# Substitutions in a minibinder against an actinomycete signal transduction protein

The target is a signal transduction protein from Actinomycetes, or possibly one domain of it.

Target sequence: MRLQNIYRPLVIDADPSETLSDVATRMRENDVSSLAVIDDGQLVGIITERDVVTAVAERATSDARIAAYMTPHPVTADPDESATAVVERMLDLGVRHLPVVRSGVVVGMVSARDLLALEIWPRASGVD

Starting binder sequence: SNPNDTREELEAQLENAQEVMDDVQALLAERARAYNRAHGGDPEIPFEPTKEDYAFLGIVGNRIQRVQAQIAAQ

This is the structural model for those sequences.
Amino acid sequence: MRLQNIYRPLVIDADPSETLSDVATRMRENDVSSLAVIDDGQLVGIITERDVVTAVAERATSDARIAAYMTPHPVTADPDESATAVVERMLDLGVRHLPVVRSGVVVGMVSARDLLALEIWPRASGVD
Amino acid sequence: SNPNDTREELEAQLENAQEVMDDVQALLAERARAYNRAHGGDPEIPFEPTKEDYAFLGIVGNRIQRVQAQIAAQ
Repeated sequence: MRLQNIYRPLVIDADPSETLSDVATRMRENDVSSLAVIDDGQLVGIITERDVVTAVAERATSDARIAAYMTPHPVTADPDESATAVVERMLDLGVRHLPVVRSGVVVGMVSARDLLALEIWPRASGVD
Repeated sequence: SNPNDTREELEAQLENAQEVMDDVQALLAERARAYNRAHGGDPEIPFEPTKEDYAFLGIVGNRIQRVQAQIAAQ
């Protein structure tokens, strides 16, 4: 099964100058466990709930900037890849989230849970 | 996993793979409960994981075993 109908097509993102509090709130409000970090239209990182928890455990203040705690230049997935290939990559890297990129553009996010549950996400293309 | 990975890297990979396995098992348990509710718990038609479920179990299980073996070799 290919990734193209499994990944979450809405990119919920953050700017690297935003705070840990900002991204924690955004994760909670949008019911997501990771955000793409975009700077000047470019994917520069990914920040996850685990990263926020790690930062707090390291005694970061709530107004610390996420650039110091995000994973910079993350490995990405392509919509045409198989779900099993993407799970293998997540296991190789020790991660549970990958940004999805098509032709240099971030088009979504995929999690290991999405892949394992085989969740199907509607696309913004409109009419079937 | 890489043959040159440090013990710390291998332990992080193992923890990650174990968490993914926990997710697979939790999802299968949830599906089994939903299936049994829909079928009144009839023992003649038990819940069965899909081929995709078995494929994911195999991928994650094999990774756990491989990383455990690499840690043990250090």

All structures and binding outcomes described here are computed predictions, not measurements.

## 1. Candidate N16H/F56V

The starting binder is the first template, meaning the best design so far. Its N16, in helix 1, rests against target loop residues G94 and V95, while F56, in helix 2, covers target A83, T84, V87, L115, L116 and L118. With N16H/F56V, the predicted association with the target improves greatly, and this candidate becomes the template.

H16 hydrogen bonds to the backbone of G94 and V95 and also reaches target L91 and R96. V56 keeps to A83, V87 and L116. Histidine may anchor the loop while valine lets the helices settle, but their contributions cannot be separated.

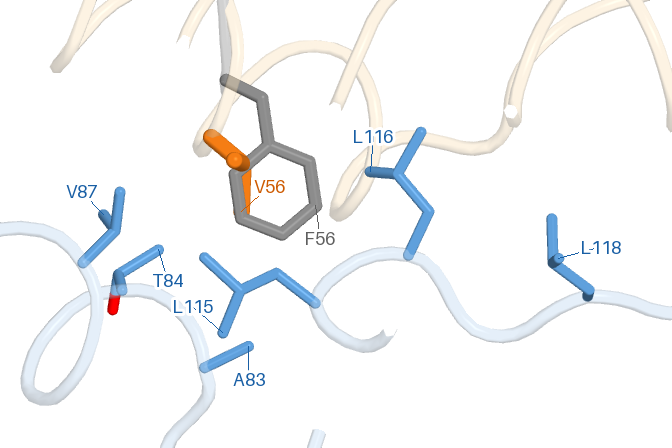
F56V beside target A83, T84, V87, L115, L116 and L118, with the old side chain gray, the new one orange and target residues blue. Only one of the repeated predictions is pictured each time, with dashes for its possible hydrogen bonds; the description keeps to bonds found in a majority of the models.

## 2. Candidate L27I/A55P

Binder L27, in helix 1, lies against target R113, and A55, in helix 2, grazes target T84. All told, the L27I/A55P variant is predicted to bind more strongly, and both substitutions are carried forward.

The binder shifts. I27 meets target R113, L116 and A117, while P55 only brushes T84 and E119. Binder R31 gains target W121, and binder Y54 gains L116. The benefit may come from this repositioning rather than from either side chain's own contacts.

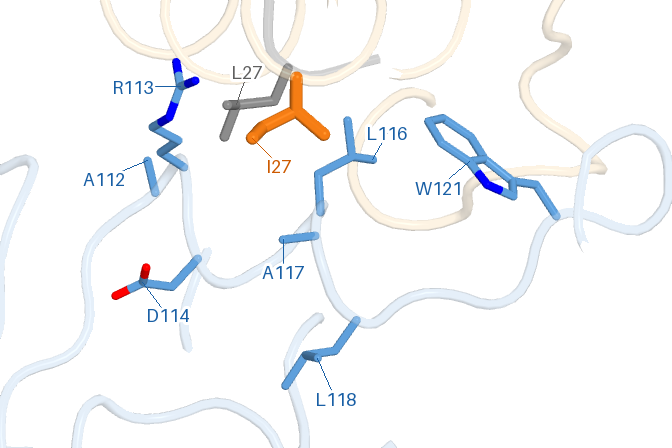
L27I near target R113, L116, A117 and W121.

## 3. Candidate E19Q/R63K

Binder E19, in helix 1, forms a salt bridge with target R50. R63, in helix 2, pairs with target E88 and D92 and leans on L91. After E19Q/R63K, the binder is expected to show a large loss in affinity, so the template stands.

Neutral Q19 only skims target R50 and R96. K63 retains L91 and D92 but loses E88, consistent with lysine's shorter reach. Weaker charge pairing is a plausible cause, though neither substitution is tested alone.

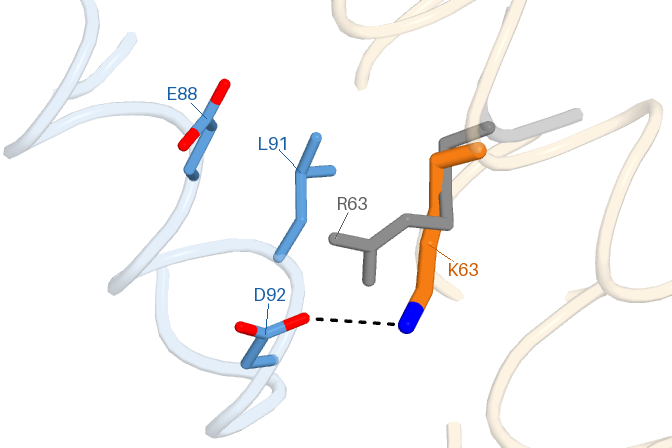
R63K beside target E88, L91 and D92.

## 4. Candidate V20Y/A26V

In binder helix 1, V20 sits against target L91 and A26 has slight contact with target R113. The binder bearing V20Y/A26V is predicted to stick less well than the template and is set aside.

Y20 spreads over target V87, L91, A112 and L116 and hydrogen bonds to the A112 backbone, whereas V26 makes no stable contact. Binder H16, I27 and L28 lose target V95, A117 and L116, respectively. The large ring may gain its contacts by displacing its neighbors.

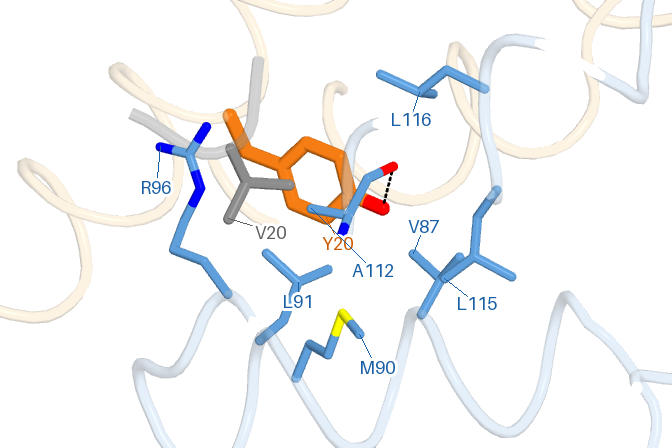
V20Y among target V87, L91, A112 and L116.

## 5. Candidate A17W/R31V

Also in helix 1, binder A17 grazes target L91, while R31 hydrogen bonds to the backbone of target A117 and lies against W121. In the prediction, A17W/R31V appears severely detrimental to binding, and the template is retained.

No reliable binding arrangement emerges, so the new contacts are unknown. Tryptophan may be too bulky near L91, and valine lacks arginine's reach and side-chain hydrogen bonding.

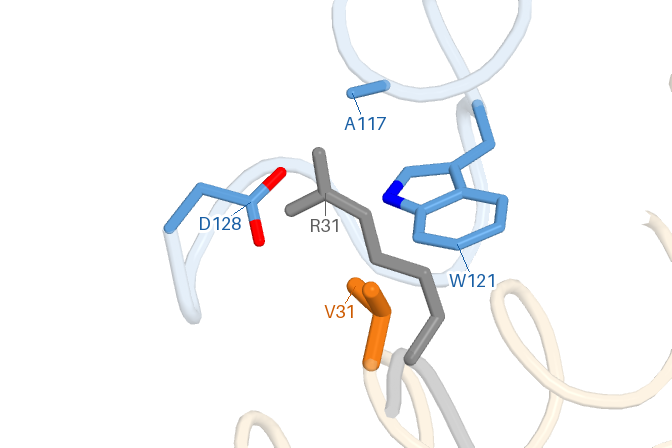
R31V near target A117 and W121, with the variant laid onto the template's pose.

## 6. Candidate R31H/R63M

These substitutions replace the binder arginine contacting target A117 and W121 and the one contacting target E88, L91 and D92. With R31H/R63M, the modelled association deteriorates sharply, and neither is kept.

H31 gives up the backbone hydrogen bond and lies against target I120, W121, A124 and S125. M63 still touches L91 but cannot form salt bridges. Binder I27 and L28 also trade target L116 for I120, suggesting that this template slips when both arginines are gone.

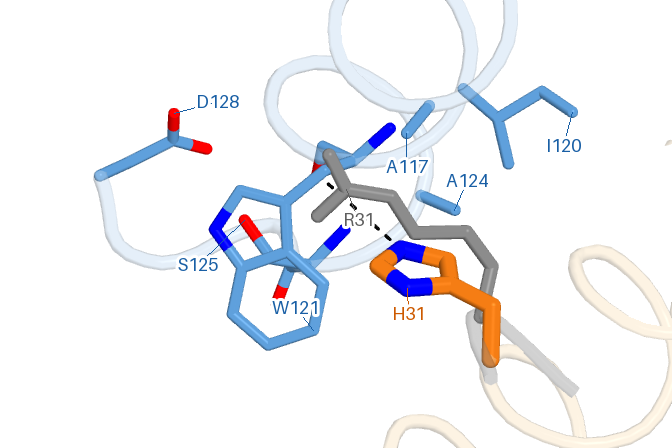
R31H near target A117, I120, W121, A124 and S125.

## 7. Candidate D23Q/P55R

Binder D23, in helix 1, forms a salt bridge with target R96 and touches R113. P55 brushes target T84 and E119. All told, the D23Q/P55R variant is computed to bind far more weakly, leaving the template unchanged.

Q23 keeps R113 but loses the salt bridge, and R55 scarcely reaches T84. The binder moves, separating its E30 from target R113 and its R31 from A117 and W121. Removing an acid beside target arginines is a likely cost, although P55R may contribute.

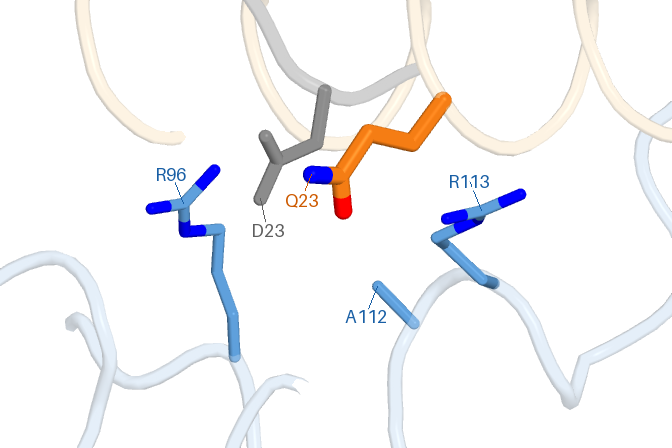
D23Q beside target R96, A112 and R113.

## 8. Candidate R31H/F47D

Binder R31 contacts target A117 and W121, whereas F47, in a binder loop, has no lasting target contact. After R31H/F47D, the expected affinity is about level with that of the template, which stays in place.

H31 rests on target I120 and W121, and D47 remains off the interface. New packing may offset the lost hydrogen bond. This tolerance of R31H points to R63M, alone or in combination, as the problem in candidate 6.

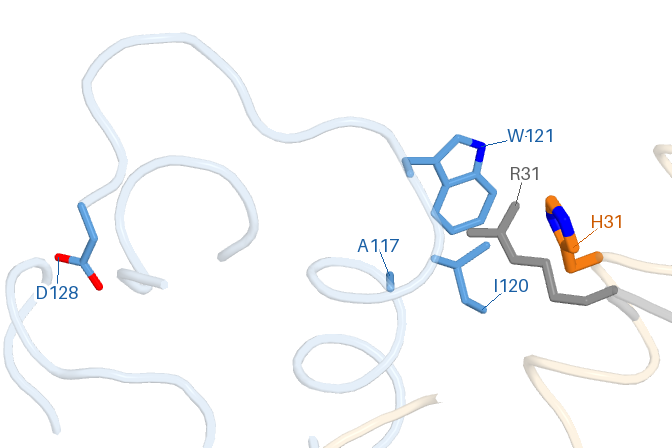
R31H beside target A117, I120 and W121.

## 9. Candidate A26Q/D53L

Binder A26 lightly touches target R113, and D53, in helix 2, forms a salt bridge with target R123. The binder bearing A26Q/D53L is predicted to stick much worse than the template and is dropped.

Q26 gains a hydrogen bond to R113, but L53 loses the salt bridge and only grazes target M1. The binder shifts, and its I27, L28 and R31 lose target A117, L116 and W121, respectively. The new bond apparently cannot offset these losses.

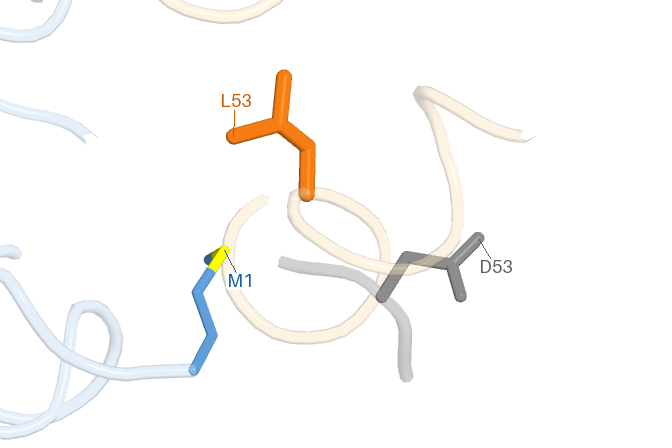
D53L near target M1, with the old binder laid onto the new pose.

## 10. Candidate H16R/T50E

Binder H16 touches target L91 and both packs against and hydrogen bonds to the backbone of G94 and V95. Binder T50, in a loop, makes no consistent contact. H16R/T50E appears strongly detrimental to predicted binding, so the template remains.

R16 still touches G94, but loses the hydrogen bonds and brings its positive charge close to target R50. Because E50 stays away from the target, repulsion and lost anchoring at position 16 are the likelier causes.

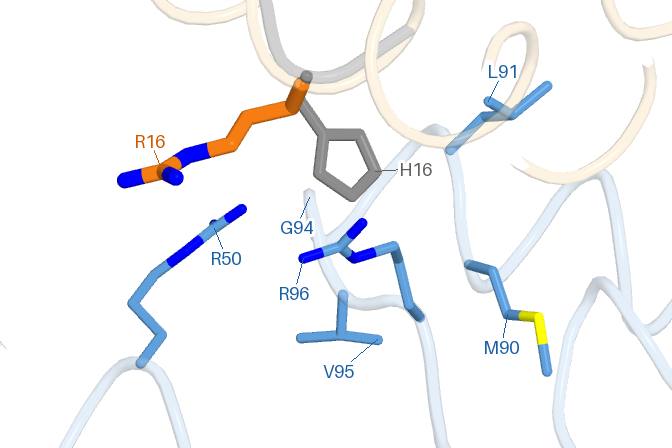
H16R near target R50, L91, G94, V95 and R96.

## 11. Candidate E19Q/R31H

Binder E19 pairs with target R50, and R31 contacts target A117 and W121. With E19Q/R31H, the computed association seems to hold, and the template is not replaced.

Q19 lies against target R96, while H31 again meets I120 and W121. The R50 salt bridge is evidently dispensable here, which makes R63K the stronger suspect in candidate 3.

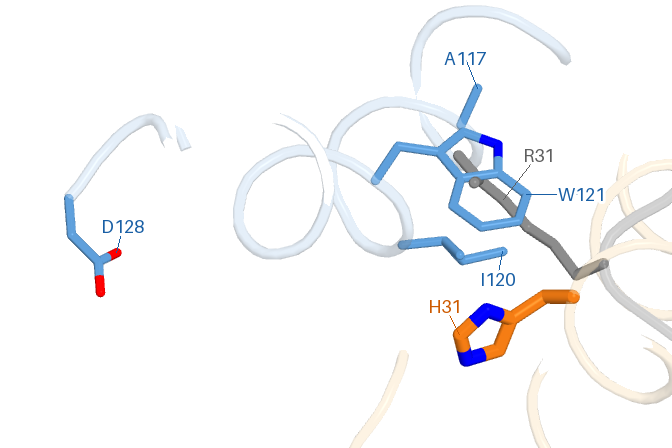
R31H alongside target A117, I120 and W121.

## 12. Candidate I27G/P55A

Binder I27 sits against target R113, L116 and A117, and P55 skims target T84 and E119. All told, the I27G/P55A variant is predicted to bind more strongly and becomes the template.

G27 and A55 make only faint contacts. As the binder shifts, its E19 gains a salt bridge with target R96, and its D23 and V24 meet A112, although R31 loses its A117 hydrogen bond and W121 contact. With A55 restored, this design differs from candidate 1 only by L27G. Removing that side chain may let helix 1 seat more favorably.

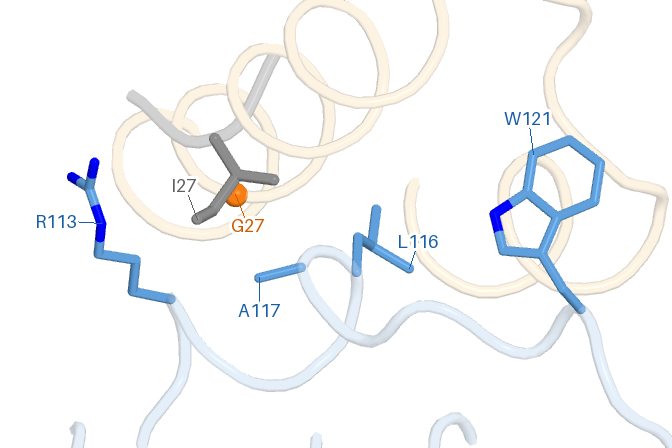
I27G near target R113, L116, A117 and W121.

## 13. Candidate V56H/V60M

In binder helix 2, V56 contacts target A83, T84, V87 and L116, and V60 rests on target L91. After V56H/V60M, the binder is expected to lose much of its affinity, and both valines are kept.

The prediction settles on no dependable complex. Polar histidine may suit this largely hydrophobic patch poorly, and the longer methionine may crowd L91.

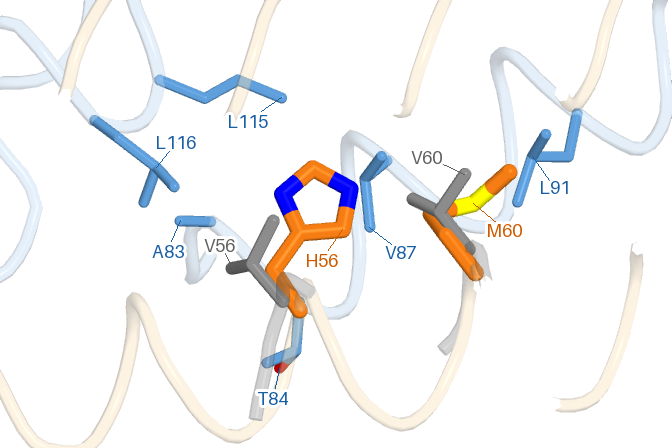
V56H/V60M near target A83, T84, V87, L91 and L116, with the variant laid onto the template's pose.

## 14. Candidate L57E/R63M

Binder L57, in helix 2, lies against target L116. R63 pairs with target E88 and D92, touches L91 and hydrogen bonds to its backbone. The binder bearing L57E/R63M is predicted to stick about as well as the template, which is retained.

E57 only grazes L116, M63 keeps just its packing on L91, and binder E52 gains target M1. These contacts do not explain the tolerance. Given candidate 6, the importance of R63 seems to depend on the surrounding sequence.

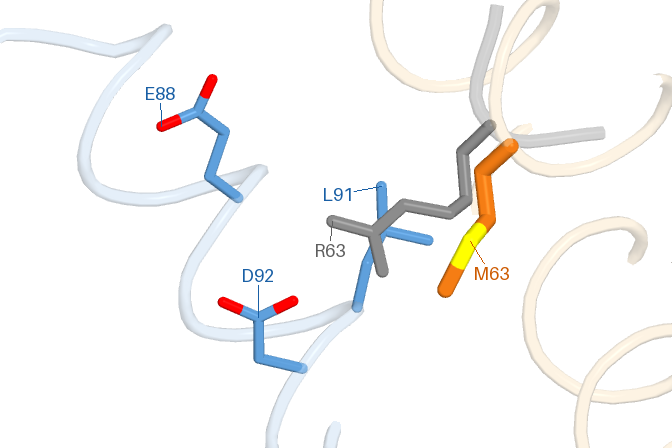
R63M beside target E88, L91 and D92.

## 15. Candidate L28V/E52R

Binder L28, in helix 1, contacts target L116, and E52, in helix 2, brushes target A83. L28V/E52R appears inconsequential for predicted binding and is not carried forward.

V28 preserves the L116 contact. R52 reaches target M1, A83 and L116, while binder L57 loses L116, so the gains and losses may cancel.

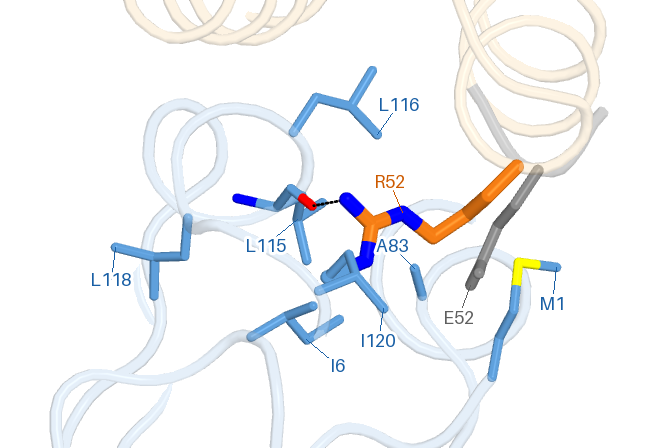
E52R near target M1, A83 and L116.

## 16. Candidate D53E/V56S

Binder D53 now only grazes target L116, while V56 covers target A83, T84, V87 and L116. With D53E/V56S, the predicted association deteriorates severely, and the template stands.

No trustworthy complex is obtained. D53E preserves charge at a marginal contact, so the likelier cause is small, polar serine replacing valine against a hydrophobic surface.

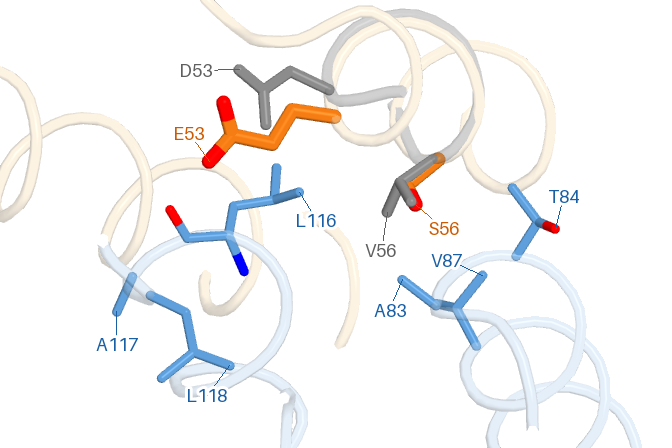
D53E/V56S near target A83, T84, V87 and L116, with the variant laid onto the template's pose.

## Final design and target preferences

Candidate 12 is the best overall. It carries N16H/L27G/F56V relative to the starting binder, has a confidently modelled interface and is predicted to bind far better.

Final binder sequence: SNPNDTREELEAQLEHAQEVMDDVQAGLAERARAYNRAHGGDPEIPFEPTKEDYAVLGIVGNRIQRVQAQIAAQ

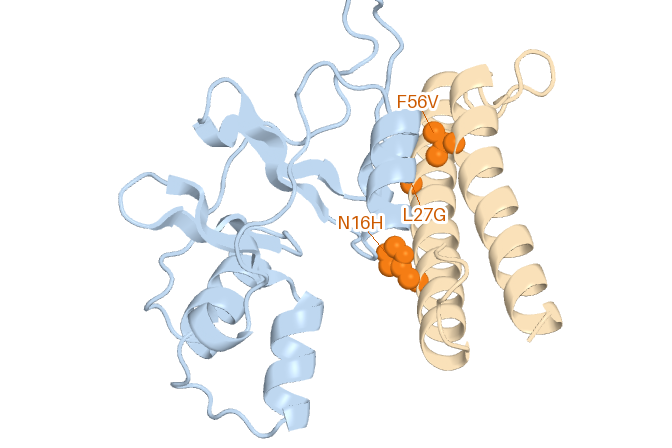
The final complex, with the target pale blue, the binder pale orange and side chains that differ from the start as orange spheres.

The predictions favor compact hydrophobic side chains against target A83, V87, L91, A112 and L116, supplied by binder V20, V24, V56 and V60 and flanked by L28, L57 and I59. They also favor histidine at binder position 16, bonding to the backbone of target G94 and V95, and glycine over leucine or isoleucine at 27.

Complementary charges border this core. Binder D23 pairs with target R96 and appears more important than E19, which pairs with R50 and R96. Arginine is the safer choice at binder position 63, facing target E88 and D92, although one background tolerates methionine. Binder positions 28, 31, 52 and 57 accept some variation.

From paired substitutions, the likely things to avoid are large aromatic residues at binder positions 17 and 20, a positive charge at 16, loss of the acid at 23 and polar residues at 56. Extra local contacts do not improve predicted binding reliably, especially when existing contacts are lost elsewhere.